Reading the interface of a minibinder for ribosomal protein L21

The starting design is a helical minibinder of 90 residues that rests its first and third helices, and the loop after the first, against 50S ribosomal protein L21 from an unclassified Sphingomonas. All structures and binding changes described here come from computation, and none has been measured.

Target sequence: MKGVGPRLAERLNSVGVTSFAQIAALSPDEAAALDAKLGDFQGRLSRDRWIDQAGYLASGDIEGFEGTFGKL

Starting binder sequence: PSEAERAIARLRELVDSLADYFFDIPPEEVKRLYARYGRTGELDPSLSPEERLIIKRFAERAEEILRDAEGKLSPEERERVRRELMERLQ

Computed backbone of the complex, before any changes:
């Protein structure tokens, strides 16, 4: 997912997020709760459009992902 | 920088970005899975369908980079570029 390096991926794993499908399924309230747990990374969920990115990636829609966010 | 060096830099950047698309897999293992696909055409059965598509897309990107450089590289330079990619994926 663009904007997610190893440190941020580790933080997501530590709070129980381990797949794009989990991110794609977040309601607005769940997204806010996740964001509140991210410490130094708060705000990136919205800034980098994680739910939209994860939706493409979880469904295997690589063409749609690249049309919106650029080539992998 | 030569065209060979530009191609190598692009391929390194591509390989370095692979881990951004895998949550539970350490970067070194991601490189190994990608290298296995490049050597054998086989994807590890533990990969999800989505993960397999990602690895295939990165392989396509690598081929595009090589093809874009092809008319500007000597045969020796093409072999050097391919070898450098394989070494980065070990």
């Amino acid at each position: 997912m663009k904007g997610v390096g190893p440190r941020l991926a580790e933080r997501l794993n530590s709070v129980g997020v381990t797949s794009f499908a989990q991110i794609a399924a977040l309601s607005p309230d769940e997204a806010a709760a996740l964001d509140a747990k991210l410490g130094d990374f708060q705000g990136r969920l919205s800034r980098d459009r994680w739910i939209d990115q994860a939706g493409y990636l979880a469904s295997g829609d690589i063409e749609g992902f690249e049309g919106t966010f650029g080539k992998l | 920088p030569s065209e060979a060096e530009r191609a190598i830099a692009r391929l390194r950047e591509l390989v370095d970005s692979l881990a951004d698309y895998f949550f539970d897999i350490p970067p070194e293992e991601v490189k190994r899975l990608y290298a296995r696909y490049g050597r054998t055409g086989e994807l590890d059965p533990s990969l999800s369908p989505e993960e397999r598509l990602i690895i295939k897309r990165f392989a396509e990107r690598a081929e595009e980079i090589l093809r874009d450089a092809e008319g500007k590289l000597s045969p020796e330079e093409r072999e050097r570029v391919r070898r450098e990619l394989m070494e980065r994926l070990q």

On the binder's first helix, Asp20 forms a backbone hydrogen bond with target Met1, while Tyr21 lies among the target's Met1, Leu57, Phe65 and Leu72. Binder Phe23 reaches from the loop toward a patch that includes target Leu12, Phe20 and Ile23. Along the third helix, Glu50 and Leu53 meet target residues 58 to 60, and Arg57, Phe58 and Arg61 gather around Leu72, the last residue of the target sequence.

Step 1. Binder Phe23 touches target Leu12, Thr18, Ser19, Phe20 and Ile23, and binder Arg61 touches target Lys71 and hydrogen-bonds to the Leu72 backbone. What do Phe23Thr and Arg61Val do together?

Prediction: Binding is greatly reduced, and the variant has no reliable placement on the target. The shorter side chains probably give up both aromatic packing and a hydrogen bond, though their effects cannot be separated.

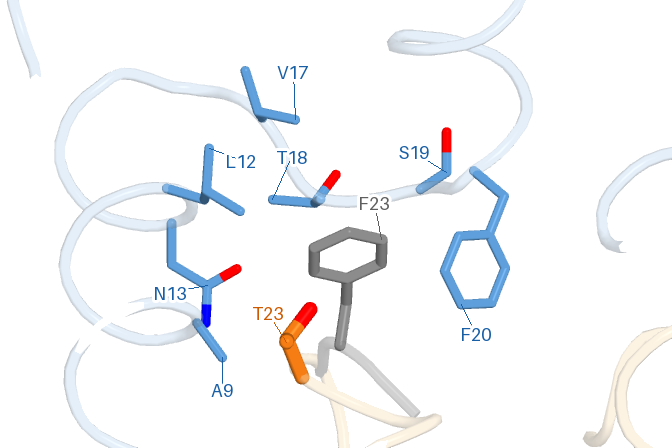
Phe23Thr, overlaid on the earlier pose near target Leu12, Thr18 and Phe20, with the old side chain gray, the new one orange and target residues blue. Throughout, dashed lines are the polar contacts of just the one model drawn; the description keeps to bonds found in a majority of the models.

Step 2. Phe58, on the binder's third helix, rests against target Leu72. How does Phe58Lys fare?

Prediction: The substitution is computed to be favorable, and this variant becomes the incumbent, the best design so far and the base for further changes. Lys58 still lies against target Leu72 and adds a hydrogen bond to its backbone, while binder Phe23 gains target Met1. Lysine likely suits this spot because it offers a greasy stem with a donor at its tip.

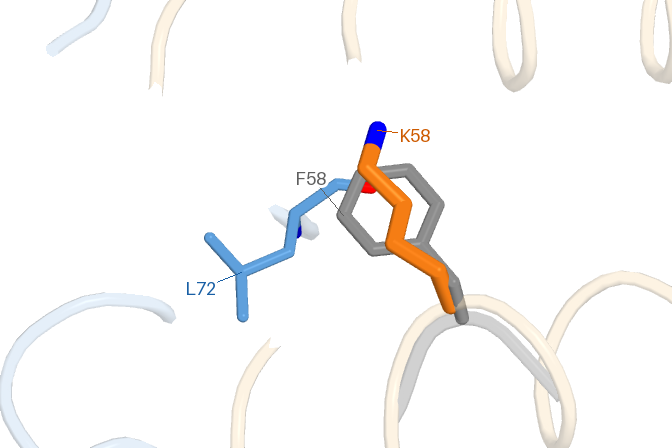
Phe58Lys beside target Leu72.

Step 3. Binder Tyr21 sits among target Met1, Phe20, Leu57, Phe65 and Leu72. What happens when Tyr21Phe removes its hydroxyl?

Prediction: Binding is essentially unchanged, so the incumbent keeps tyrosine. The ring holds most of its neighbors, trading target Phe20 for Lys2, which suggests that the hydroxyl contributes little.

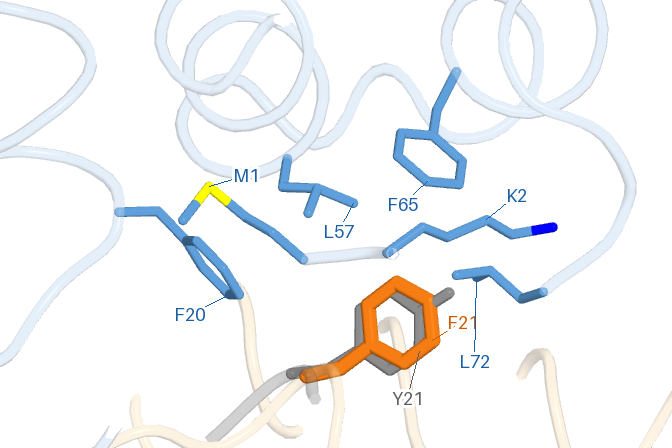
Tyr21Phe among target Met1, Phe20, Leu57, Phe65 and Leu72.

Step 4. Binder Asp20 pairs its backbone with target Met1, and Gly38, on the second helix, has no lasting target contact. What follows from Asp20Phe and Gly38Val?

Prediction: Computed affinity is higher, and both substitutions are carried forward. The new ring lies on target Val4 and Gly5, the backbone bond survives, and binder Ala19 reaches target Pro6. The added packing could be responsible, but so could replacing a flexible glycine within a helix.

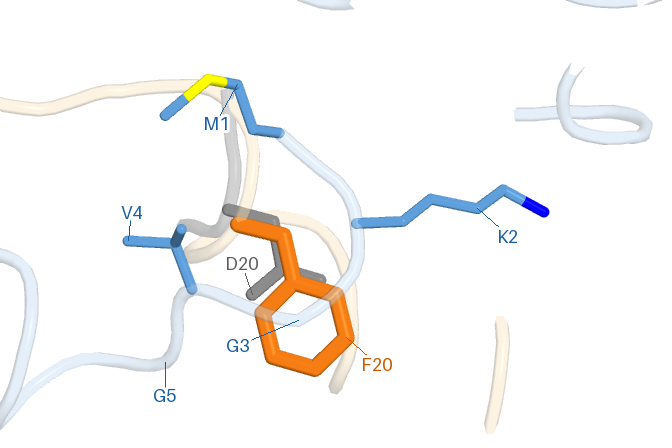
Asp20Phe beside the target stretch from Met1 to Gly5.

Step 5. Glu51, on the binder's third helix, makes no consistent contact with the target. Does removing its charge with Glu51Gln matter?

Prediction: The change is neutral and is not kept. Glutamine does not engage the target either, and neighboring Glu50 lets go of target Ala58 at no evident cost.

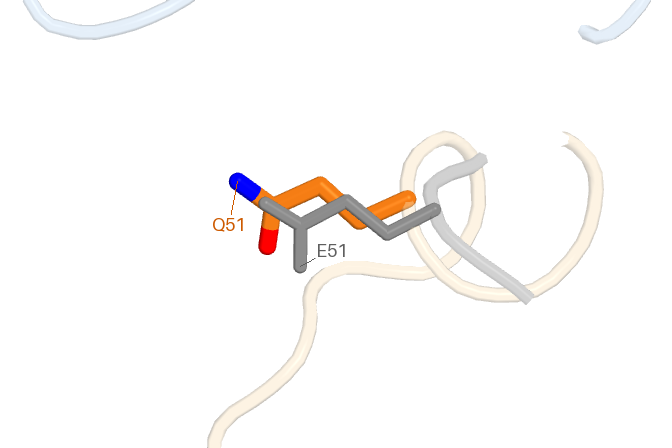
Glu51Gln, with no target residue near enough to draw.

Step 6. Binder Phe23 covers the patch around target Leu12, Phe20 and Ile23 and makes a backbone hydrogen bond to Asn13, while binder Asp24 grazes target Asn13 and Thr18. How does the loop respond to Phe23Pro and Asp24Gly?

Prediction: Modelled binding is reduced. Proline retains only target Thr18, Ser19 and Phe20, the hydrogen bond disappears, and binder Ala19 and Pro27 leave target Pro6. Lost aromatic packing is a likely cause, though both substitutions could also reshape the loop.

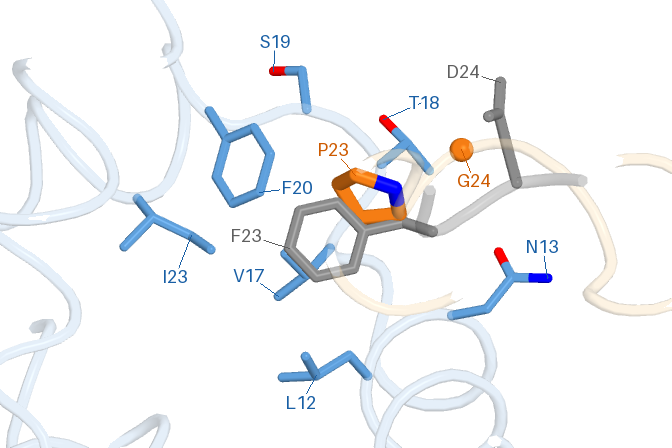
Phe23Pro and Asp24Gly near target Leu12, Asn13, Thr18 and Phe20.

Step 7. The binder's Phe20 lies on target Val4 and Gly5, while its Glu51 and fourth-helix Glu87 have no stable target partners. What comes of Phe20Asp, Glu51Gln and Glu87Arg?

Prediction: Binding is improved, and all three enter the incumbent. The restored Asp20 keeps the bond to target Met1 and adds one to the Gly5 backbone. Binder Tyr21 and Glu50 gain target Phe20, and binder Phe23 gains target Val17. Since the swap at position 20 has now accompanied a gain in each direction, the accompanying substitutions may matter more than the swap itself.

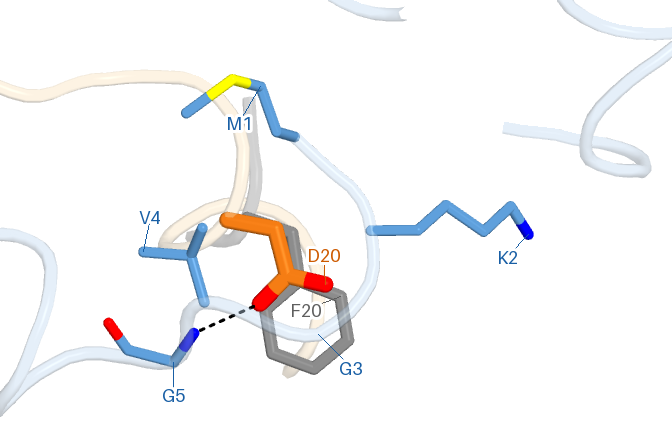
Phe20Asp beside target Met1, Val4 and Gly5.

Step 8. Binder Leu53 contacts target Gly60 and Ile62, and binder Arg61 contacts target Lys71 and Leu72, bonding to the latter's backbone. What is the effect of Leu53Ala with Arg61Met?

Prediction: Expected affinity is lower. Ala53 only brushes target Ile62, and Met61 touches Leu72 without the hydrogen bond. A new salt bridge from binder Glu64 to target Lys71 apparently fails to make up for these losses.

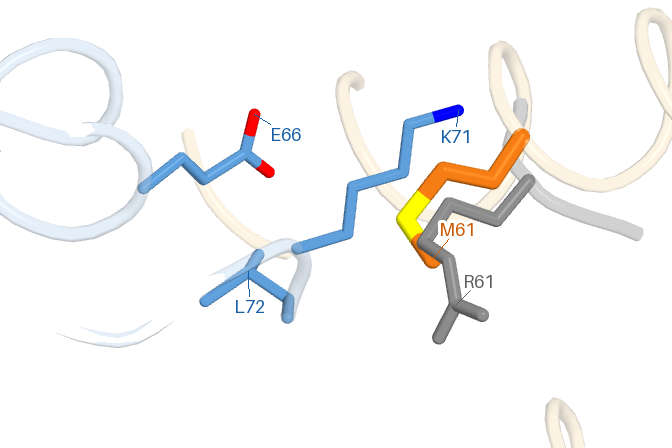
Arg61Met near target Glu66, Lys71 and Leu72.

Step 9. Ile54, on the binder's third helix, touches target Phe20. What does Ile54Trp do?

Prediction: The substitution is strongly deleterious, leaving no dependable bound arrangement. With only one change made, the position is clearly sensitive, and the likeliest reading is that an indole is too bulky for the space.

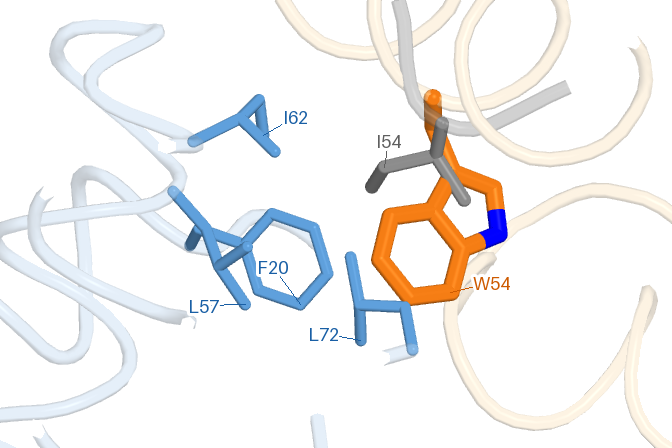
Ile54Trp with target Phe20, Leu57, Ile62 and Leu72.

Step 10. Binder Asp20 hydrogen-bonds to the target backbone at Met1 and Gly5, as binder Arg61 does at Leu72. How do Asp20Tyr and Arg61Trp compare?

Prediction: The pair is computed to be highly unfavorable. Tyr20 keeps the Met1 bond and lies on target Val4 and Gly5, and Trp61 lies on target Glu66 and Lys71, but the bonds to Gly5 and Leu72 are gone. An aromatic ring at position 20 is tolerated in step 4, so suspicion leans toward position 61.

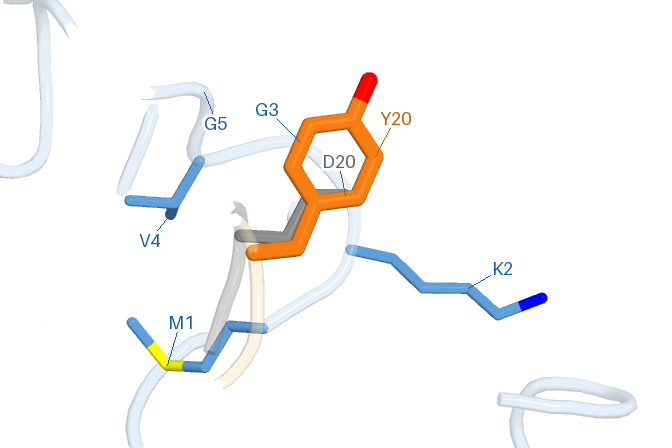
Asp20Tyr beside target Met1, Val4 and Gly5.

Step 11. Binder Ala19 touches target Pro6, binder Phe23 spans a patch that includes target Ala9, Leu12, Val17 and Phe20, and binder Ile54 also meets target Phe20. What results from Ala19Gln, Phe23Ser and Ile54Trp?

Prediction: Computed affinity is far lower, with no trustworthy structure for the complex. Tryptophan at position 54 does comparable harm alone, so little can be learned about the other two changes.

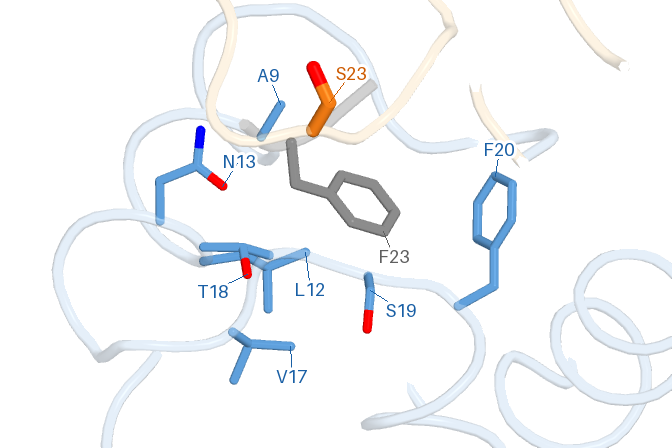
Phe23Ser near target Ala9, Leu12, Val17 and Phe20.

Step 12. Binder Asp20 bonds to target Met1 and Gly5, and binder Arg61 lies along target Lys71 while bonding to Leu72. What about Asp20Met with Arg61Glu?

Prediction: Modelled binding is sharply reduced. Met20 keeps only the backbone bond to target Met1, and Glu61 touches Lys71 without forming a salt bridge. Neither the Gly5 nor the Leu72 bond remains, and an acid may also be poorly placed near target Glu66 and the chain's end.

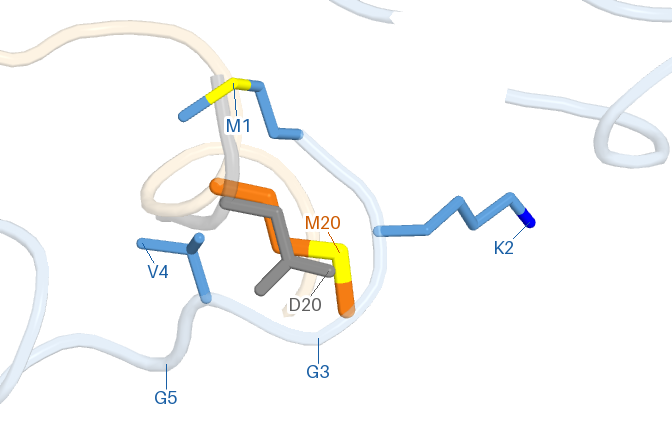
Asp20Met beside target residues Met1 to Gly5.

Step 13. Binder Phe23 and Ile54 share target Phe20, while binder Arg57 lies against target Ile62 and Leu72 and forms a salt bridge with Glu66. How do Phe23Ile, Ile54Met and Arg57Tyr fare?

Prediction: The combination is very unfavorable, and the binder cannot be placed with confidence. Losing the loop's ring and the salt bridge together is a plausible cause, but no single substitution can be blamed.

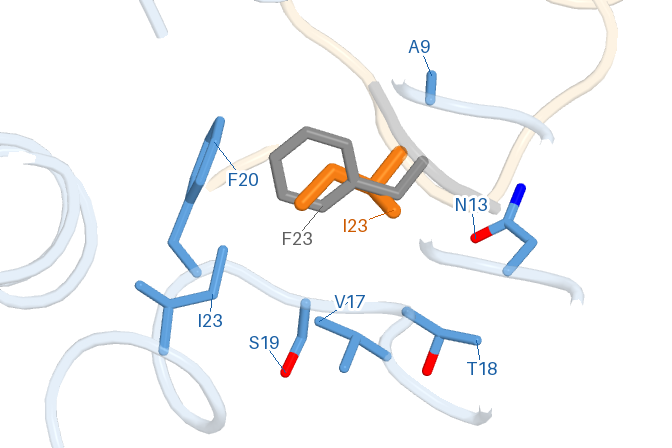
Phe23Ile near target Ala9, Val17, Phe20 and Ile23.

Step 14. Binder Tyr21 contacts target Met1, Phe20, Leu57, Phe65 and Leu72, and binder Leu53 contacts target Gly60 and Ile62. What do Tyr21Phe and Leu53Phe bring?

Prediction: Expected affinity is much lower. Phe21 loses target Phe65, Phe53 loses target Gly60, and binder Arg57 packs less closely with target Glu66. Tyr21Phe alone is neutral in an earlier incumbent, so the rigid ring at position 53 is the likelier problem.

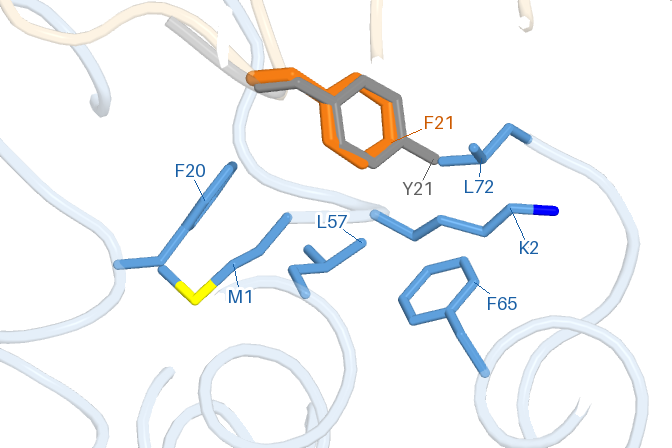
Tyr21Phe surrounded by target Met1, Phe20, Leu57, Phe65 and Leu72.

Step 15. Pro27, on the binder's second helix, rests on target Pro6, and binder Ile54 rests on target Phe20. What happens with Pro27Ala and Ile54Gly?

Prediction: Binding is greatly reduced, and no convincing complex emerges. Glycine removes a hydrophobic side chain and may loosen the third helix, although the lost proline could contribute too.

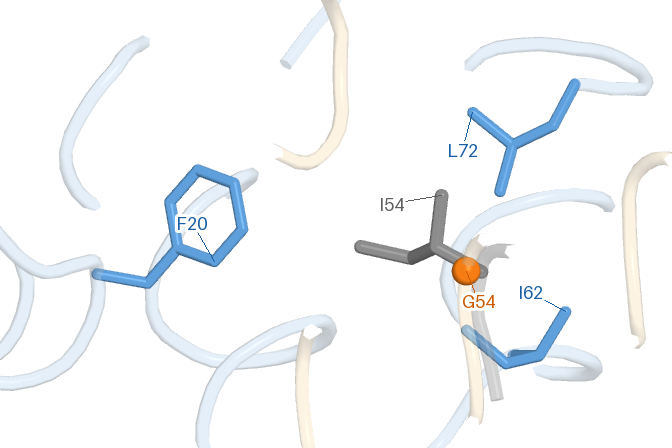
Ile54Gly with target Phe20, Ile62 and Leu72.

Step 16. Neither Arg39, on the binder's second helix, nor Leu85, on its fourth, holds a contact with the target. What do Arg39Glu and Leu85Tyr do?

Prediction: The pair is beneficial and joins the incumbent. Neither new residue engages the target, yet binder Asp20 gains a hydrogen bond to the target's Gly3 backbone and binder Ile54 reaches target Leu72. The contacts do not explain how, and the effect is presumably indirect.

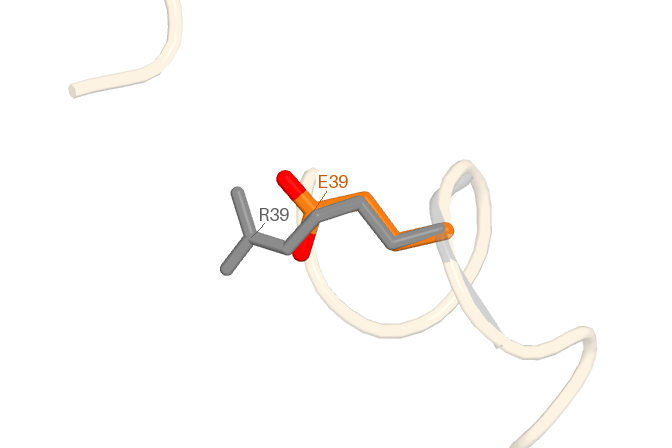
Arg39Glu, with no target residue within drawing range.

Step 17. Binder Leu53 meets target Gly60 and Ile62, and binder Arg57 meets target Ile62 and Leu72 while pairing with Glu66. Where do Leu53Met and Arg57Val lead?

Prediction: Computed affinity is lower, and the incumbent stands. Met53 preserves leucine's contacts, whereas Val57 retains only target Leu72. That points to the lost reach and salt bridge of arginine, though contacts also slip at binder Asp20, Tyr21 and Ile54.

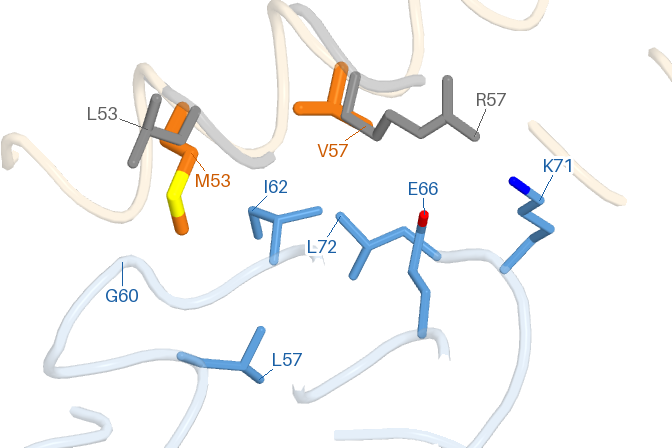
Arg57Val and Leu53Met near target Gly60, Ile62, Glu66 and Leu72.

The best design of the series is the one from step 16. It differs from the start by Gly38Val, Arg39Glu, Glu51Gln, Phe58Lys, Leu85Tyr and Glu87Arg. Its predicted binding is greatly improved over the start, and its interface is modelled with confidence.

Final binder sequence: PSEAERAIARLRELVDSLADYFFDIPPEEVKRLYARYVETGELDPSLSPEQRLIIKRKAERAEEILRDAEGKLSPEERERVRREYMRRLQ

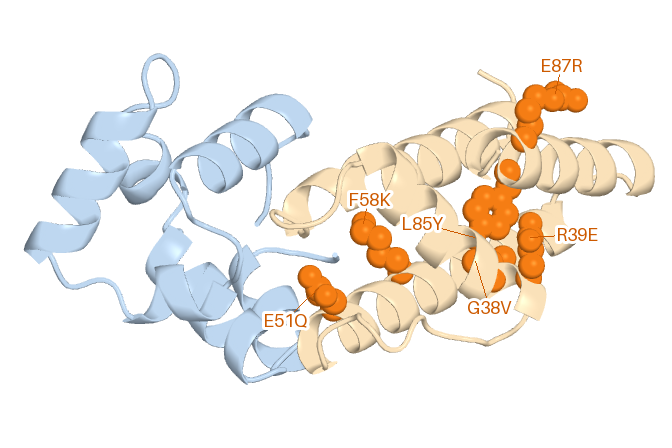
The final complex, with the target pale blue, the binder pale orange and side chains that differ from the start as orange spheres.

Against this target, the predictions favor a hydrophobic center built around target Phe20. The binder supplies it with phenylalanine at 23, an aromatic ring at 21, where the hydroxyl seems optional, and isoleucine at 54. Leucine at 53 extends the packing to target Gly60 and Ile62, while binder Ala19 and Pro27 cover target Pro6.

At the edges, they favor hydrogen bonds to the two ends of the target chain. Binder Asp20 engages the backbone of target Met1, Gly3 and Gly5, although phenylalanine is also accommodated there. Long, positively charged side chains at binder positions 57, 58 and 61 suit target Glu66 and the Leu72 backbone, and Lys58 is the only gain traced to a single substitution. The other gains all include changes away from the interface, whose individual roles remain uncertain.

The predictions most directly disfavor tryptophan at binder position 54. Combined substitutions also argue against glycine there, replacing Phe23, putting alanine or phenylalanine at 53, and giving up the arginine at either 57 or 61.